Target, an archaeal DUF5678 domain-containing protein: MVEQMPMNNEEVKESQDDIKNDQWLKENYIDLITDYPNQWIAVLQQKVIATSISKGQVEKEAKEIAGEKQFSLYFIEPSDIMP

Starting nanobody (VHH): DVQLVESGGGLVQPGGSLRLSCAASGDVSSIRLEGWYRQAPGKQRELVATITSAGSIIYADSVKGRFTISRDNAKNTVYLQMNSLRPEDTAVYYCNALVRDDYDDINDYWGQGTLVTVSS

A model of the two together, with the target as the first chain:
Amino acid sequence: MVEQMPMNNEEVKESQDDIKNDQWLKENYIDLITDYPNQWIAVLQQKVIATSISKGQVEKEAKEIAGEKQFSLYFIEPSDIMP
Amino acid sequence: DVQLVESGGGLVQPGGSLRLSCAASGDVSSIRLEGWYRQAPGKQRELVATITSAGSIIYADSVKGRFTISRDNAKNTVYLQMNSLRPEDTAVYYCNALVRDDYDDINDYWGQGTLVTVSS
Repeated sequence: MVEQMPMNNEEVKESQDDIKNDQWLKENYIDLITDYPNQWIAVLQQKVIATSISKGQVEKEAKEIAGEKQFSLYFIEPSDIMP
Repeated sequence: DVQLVESGGGLVQPGGSLRLSCAASGDVSSIRLEGWYRQAPGKQRELVATITSAGSIIYADSVKGRFTISRDNAKNTVYLQMNSLRPEDTAVYYCNALVRDDYDDINDYWGQGTLVTVSS
């Protein structure tokens, strides 16, 4: 197994926020496909902060809000819930 | 460091209109995103509309075409014009501001809420 350096406090915090955003997405997915179908969304601290059909545009708008903090990007595709 | 006070809620008939206001005070120059969320009894708080400091706007699709968000920078006040109101719009409406401080930390500020009831 490859030994890895321990995460610093900032890296641990960012990893936990990504996990929280993923959990939030799953819990709210029906609402999100209702409100943002076929769009990219940027999520910061479990809040939608930007939406666009363009990934690049959503990244640009989200960076203006988040500064150096990381945010999660998701594409909302309603067909992802089909069997 | 930021205080938000909502007003304009009340009882209105279906098809009616209301205008909500959110007055911000304190360290308002650091606000990056402002807007409105709502929470109906037994439901999670959900985004209604937001506006960035640069003027970009998000609406939940459920309100698109009926609600309009706007900002008066001179008064540090964000408005939500709500038209064609439906019973499902009944909720407590909360103003929210996201602030990025000098350390790039993101802080949330919430108002205390204003009740909107849409009923015959």

The site comprised the target's Asp35 and Tyr36, the strand region from Leu44 to Thr51, and a helix end and loop from Glu64 to Lys69. The binder met it with all three CDRs and several framework residues. Numbering is sequential along each chain and follows no antibody scheme. All structures and binding effects were computed, and none was measured.

The Arg100Thr variant showed greatly reduced predicted binding. In CDR3, Arg100 had hydrogen-bonded to the backbone of target Glu64 and Ile65 and rested against Gly67. Threonine was probably too short to reach this helix end, although the variant could not be placed reliably.

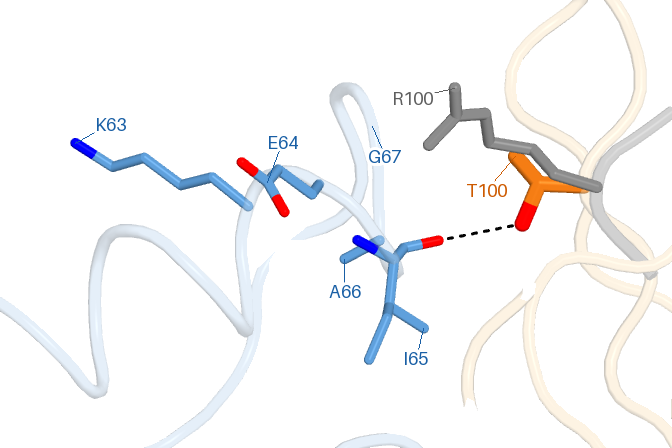
Arg100Thr near target Lys63 to Gly67, with the old side chain gray, the new one orange and target residues blue. Throughout, dashed lines are the polar contacts of just the one model drawn; the text goes by what most predictions agree on, which may be fewer bonds.

The Arg100Gly variant lost much of its predicted affinity. Its binding geometry was also uncertain, but glycine has no side chain to replace the arginine's hydrogen bonds.

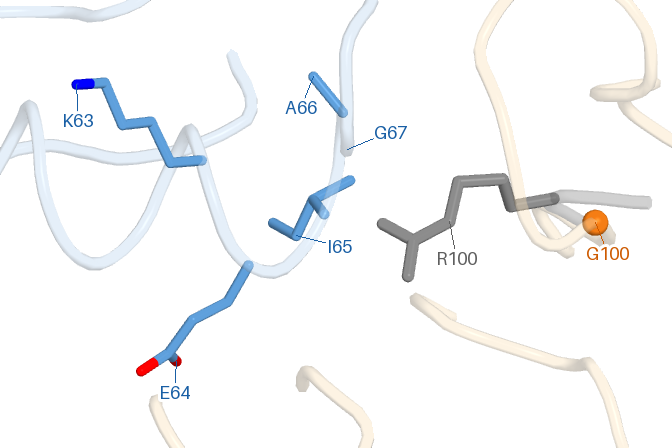
Arg100Gly, laid onto the earlier design's pose, beside target Lys63 to Gly67.

Carrying Arg32Ile, the binder was expected to attach less firmly. Arg32 in CDR1 had lain against target Ile65. No dependable arrangement emerged, though a branched side chain may fit there less readily than a long, flexible one.

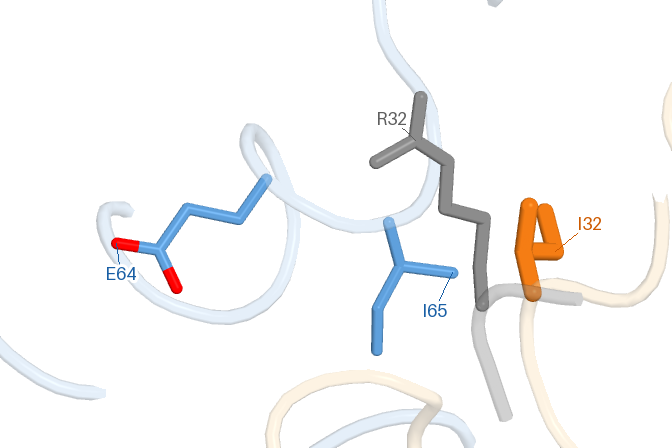
Arg32Ile beside target Glu64 and Ile65.

The design combining Tyr59Asn and Leu98Tyr showed much weaker computed binding. Tyr59 in CDR2 had grazed target Tyr36, and Leu98 in CDR3 had packed against target Lys47. The complex was too uncertain to interpret, and this design alone could not apportion the loss.

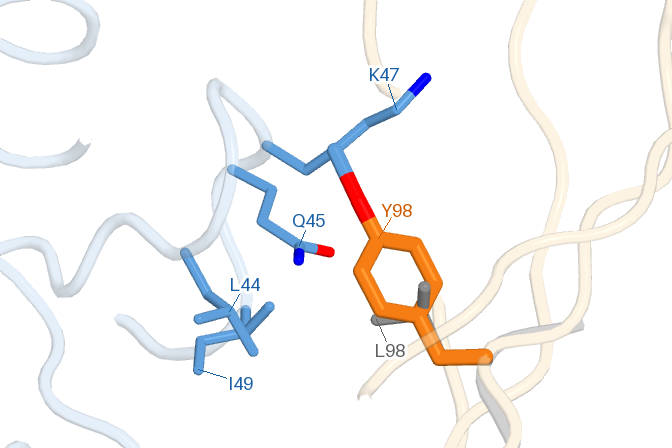
Leu98Tyr with target Leu44, Gln45, Lys47 and Ile49.

The variant with Tyr59Trp and Asp104Asn gained predicted affinity and became the running best. Trp59 only brushed target Asp35 and Tyr36, while Asn104 in CDR3 removed a negative charge near target Glu68. Binder Ile58 and Asp61 gained packing against target Val48 and Thr34, respectively. Either mutation could have been responsible.

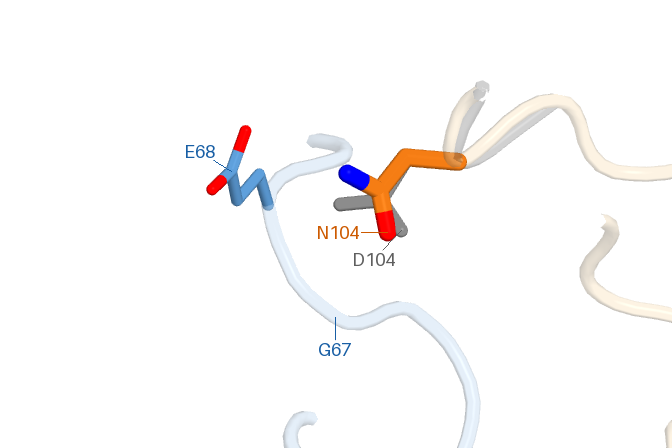
Asp104Asn beside target Gly67 and Glu68.

With Arg32Lys and Asp105Glu, the binder was predicted to hold about as firmly, and neither mutation was kept. Both preserved charge and contacts: Lys32 still lay against target Ile65, and Glu105 in CDR3 retained the salt bridge to target Lys69.

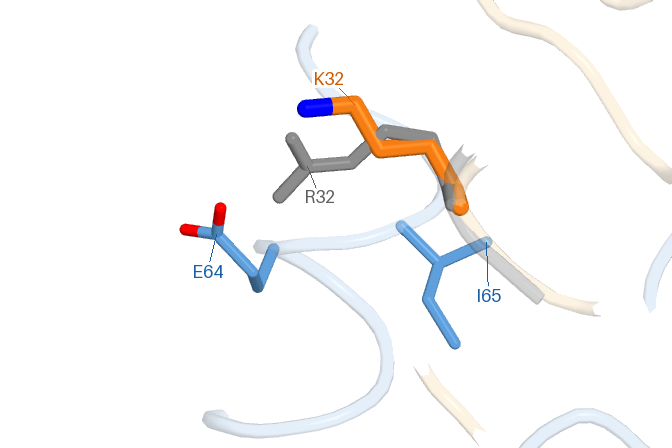
Arg32Lys beside target Glu64 and Ile65.

The Thr52Ser variant showed improved modelled binding and was carried forward. This CDR2 position made only marginal contact with target Ile65 before and after, but binder Leu33 now packed against that isoleucine. Removing a methyl group may have let the surfaces settle closer.

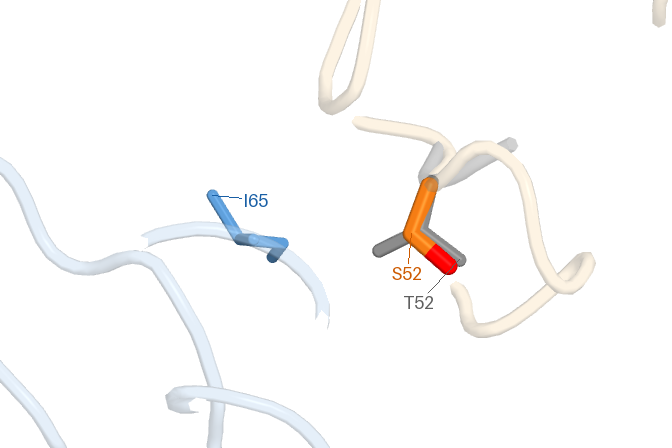
Thr52Ser beside target Ile65.

The Asn104Asp reversion roughly kept its predicted affinity, and the running best retained Asn104. Restoring the charge near target Glu68 apparently cost little, suggesting that the earlier paired gain owed more to Trp59, despite its scant contact.

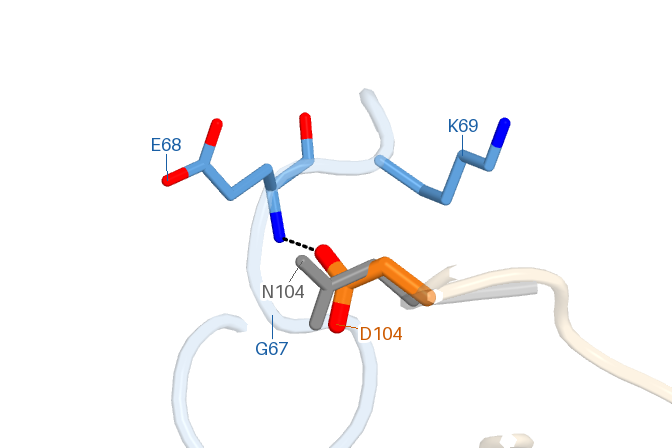
Asn104Asp with target Gly67, Glu68 and Lys69.

Carrying Asn96Asp, the binder was expected to attach more firmly, and this design became the running best. Asn96 in CDR3, hydrogen-bonded to target Lys47 at the start, had by now almost lost touch with it. Aspartate formed a salt bridge to that lysine, which probably outweighed the loss of packing between binder Ile106 and target Lys69.

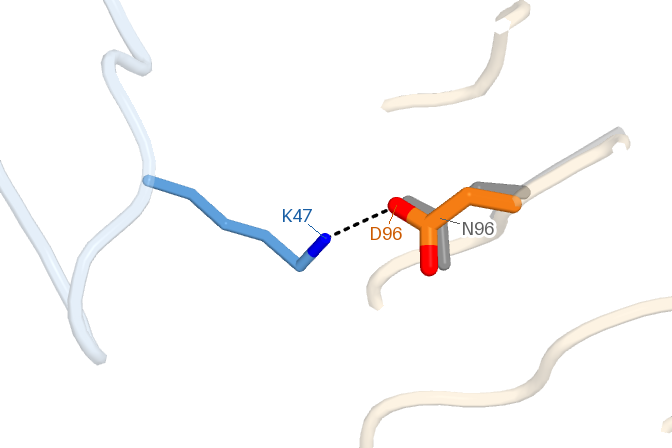
Asn96Asp beside target Lys47.

The Ile58Phe variant showed sharply reduced predicted binding. Ile58 in CDR2 had nestled against target Tyr36, Val48, Ile49 and Ala50, whereas phenylalanine met Ala50, Thr51 and Glu61. The ring seemed too bulky for the original niche. Despite new framework packing, binder Asp61 lost its backbone hydrogen bond to target Asp35, and binder Glu46 came near that like-charged residue.

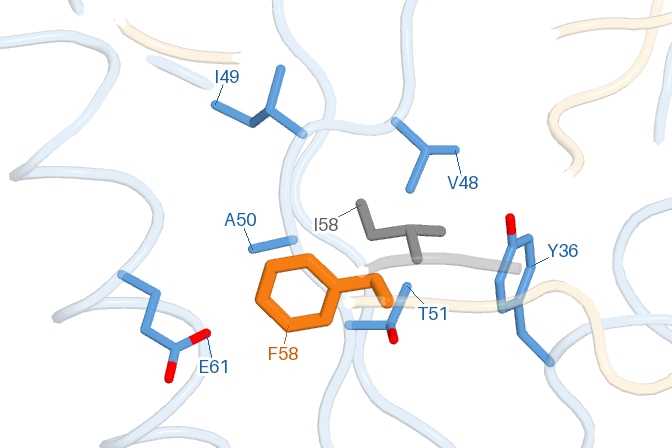
Ile58Phe with target Tyr36, Val48 to Thr51 and Glu61.

The Ile106Tyr variant lost a great deal of computed affinity. Ile106 in CDR3 had rested on target Leu44 and Gln45. Tyrosine packed against Leu44, Ala66 and Lys69 and made backbone hydrogen bonds with Gln45, Ile65 and Ala66. However, binder Arg32 and Leu33 left target Ile65, and Arg100 lost its bond to target Glu64, so the larger residue may have displaced more valuable contacts.

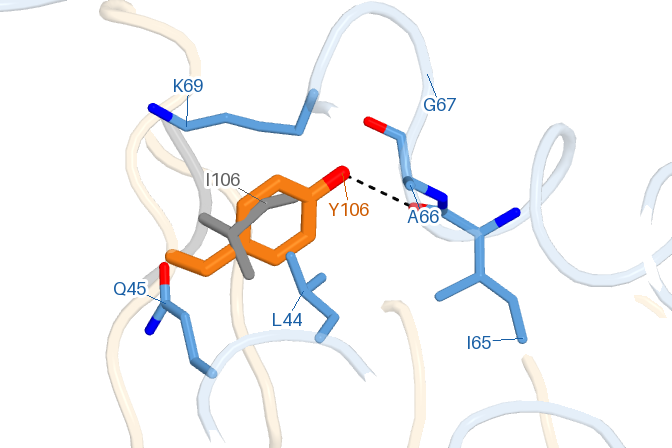
Ile106Tyr with target Leu44, Gln45, Ile65 to Gly67 and Lys69.

With Leu98Tyr alone, the binder was predicted to hold less firmly. Tyrosine kept leucine's contact with target Lys47, added packing against Leu44 and Ile49, and hydrogen-bonded to the Leu44 backbone. These richer contacts did not explain the decline.

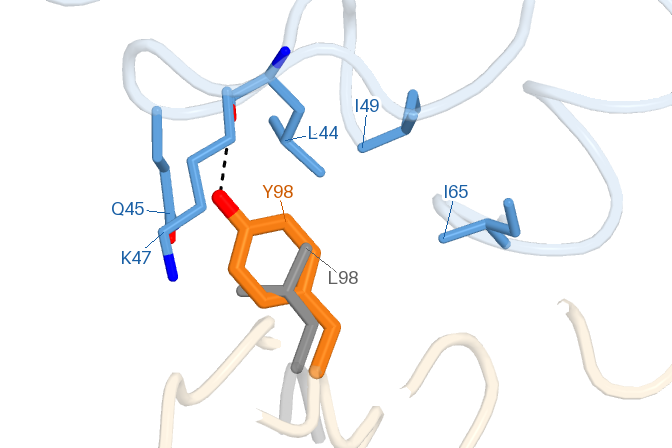
Leu98Tyr with target Leu44, Gln45, Lys47, Ile49 and Ile65.

The design pairing Arg100Lys with Ile106Val showed reduced modelled binding. Lys100 lacked arginine's hydrogen bonds to the target backbone and only skimmed Gly67. Val106 kept target Leu44 but exchanged Gln45 for Ala66 and Lys69. The missing hydrogen bonds were a plausible cause, but the mutations were not tested separately.

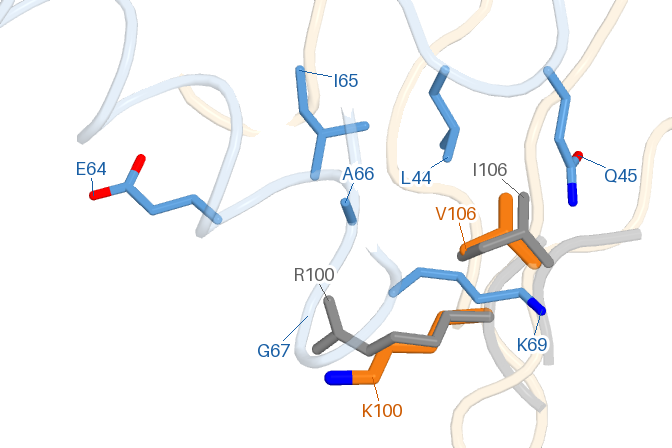
Arg100Lys and Ile106Val with target Leu44, Gln45, Glu64 to Gly67 and Lys69.

The Ser56Arg variant kept about the same predicted affinity and was not adopted. Ser56 in CDR2 had scarcely reached target Glu61, whereas arginine formed salt bridges with Glu61 and Glu64. The cost of desolvating and ordering these side chains may have cancelled the benefit.

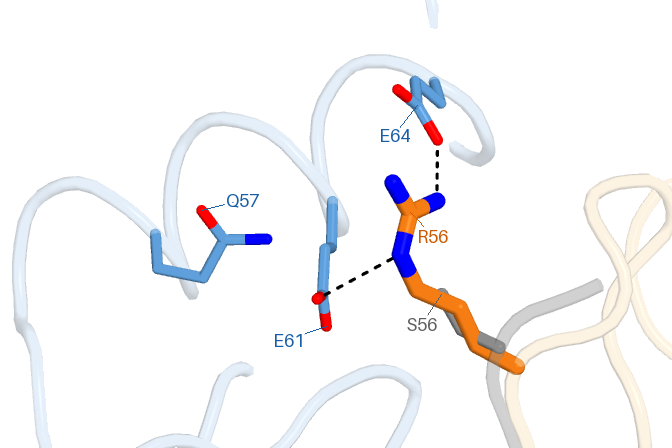
Ser56Arg with target Gln57, Glu61 and Glu64.

Carrying Ile106Leu, the binder was expected to attach less firmly. Leucine kept target Leu44, reached Ala66 and traded packing on Gln45 for a backbone hydrogen bond. Binder Arg100 switched a hydrogen bond from target Glu64 to Ala66 and left Gly67, suggesting that even altered branching disturbed its grip.

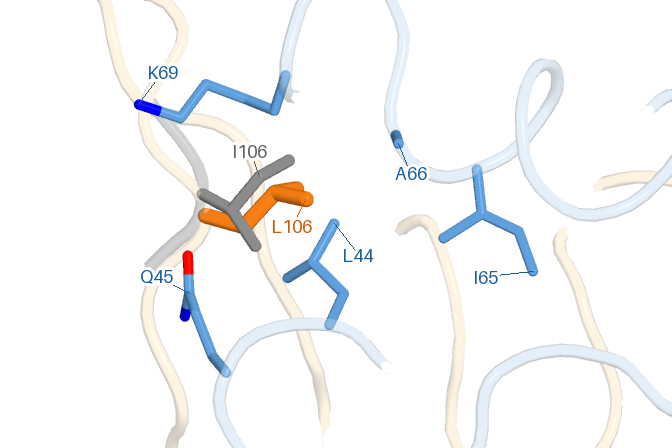
Ile106Leu with target Leu44, Gln45, Ile65, Ala66 and Lys69.

The Asp105Lys variant showed far weaker predicted binding. The salt bridge to target Lys69 gave way to a glancing contact between like charges, which probably accounted for the loss.

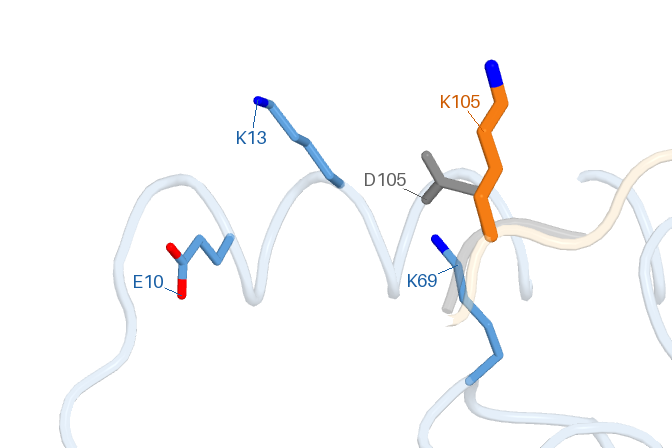
Asp105Lys with target Glu10, Lys13 and Lys69.

The best design overall carried Thr52Ser, Tyr59Trp, Asn96Asp and Asp104Asn, and was predicted to bind far better than the starting nanobody.

Final sequence: DVQLVESGGGLVQPGGSLRLSCAASGDVSSIRLEGWYRQAPGKQRELVATISSAGSIIWADSVKGRFTISRDNAKNTVYLQMNSLRPEDTAVYYCDALVRDDYNDINDYWGQGTLVTVSS

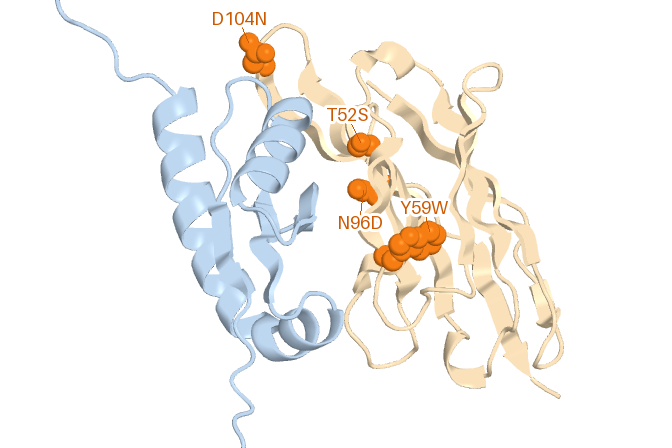
The final complex, with the target pale blue, the binder pale orange and side chains that differ from the start as orange spheres.

Against this target, the predictions favored acidic binder residues facing the lysines: Asp96, alongside Asp108, at target Lys47, and aspartate or glutamate at position 105 for target Lys69. They favored arginine at position 100 to hydrogen-bond to the backbone at the target's helix end. Aliphatic residues suited the strand region, with binder Ile58, Leu98 and Ile106 outperforming every replacement tried. Around target Ile65, the preferred binder offered arginine or lysine at 32, packing from Leu33 and a small serine at 52. Tryptophan at 59 probably helped, while the charge changes at 56 and 104 mattered little.

The predictions argued against aromatic rings at binder positions 58, 98 and 106, isoleucine at 32, leucine at 106, short residues at 100 and a positive charge at 105. Added contacts did not reliably improve computed binding, particularly when established ones were lost in exchange.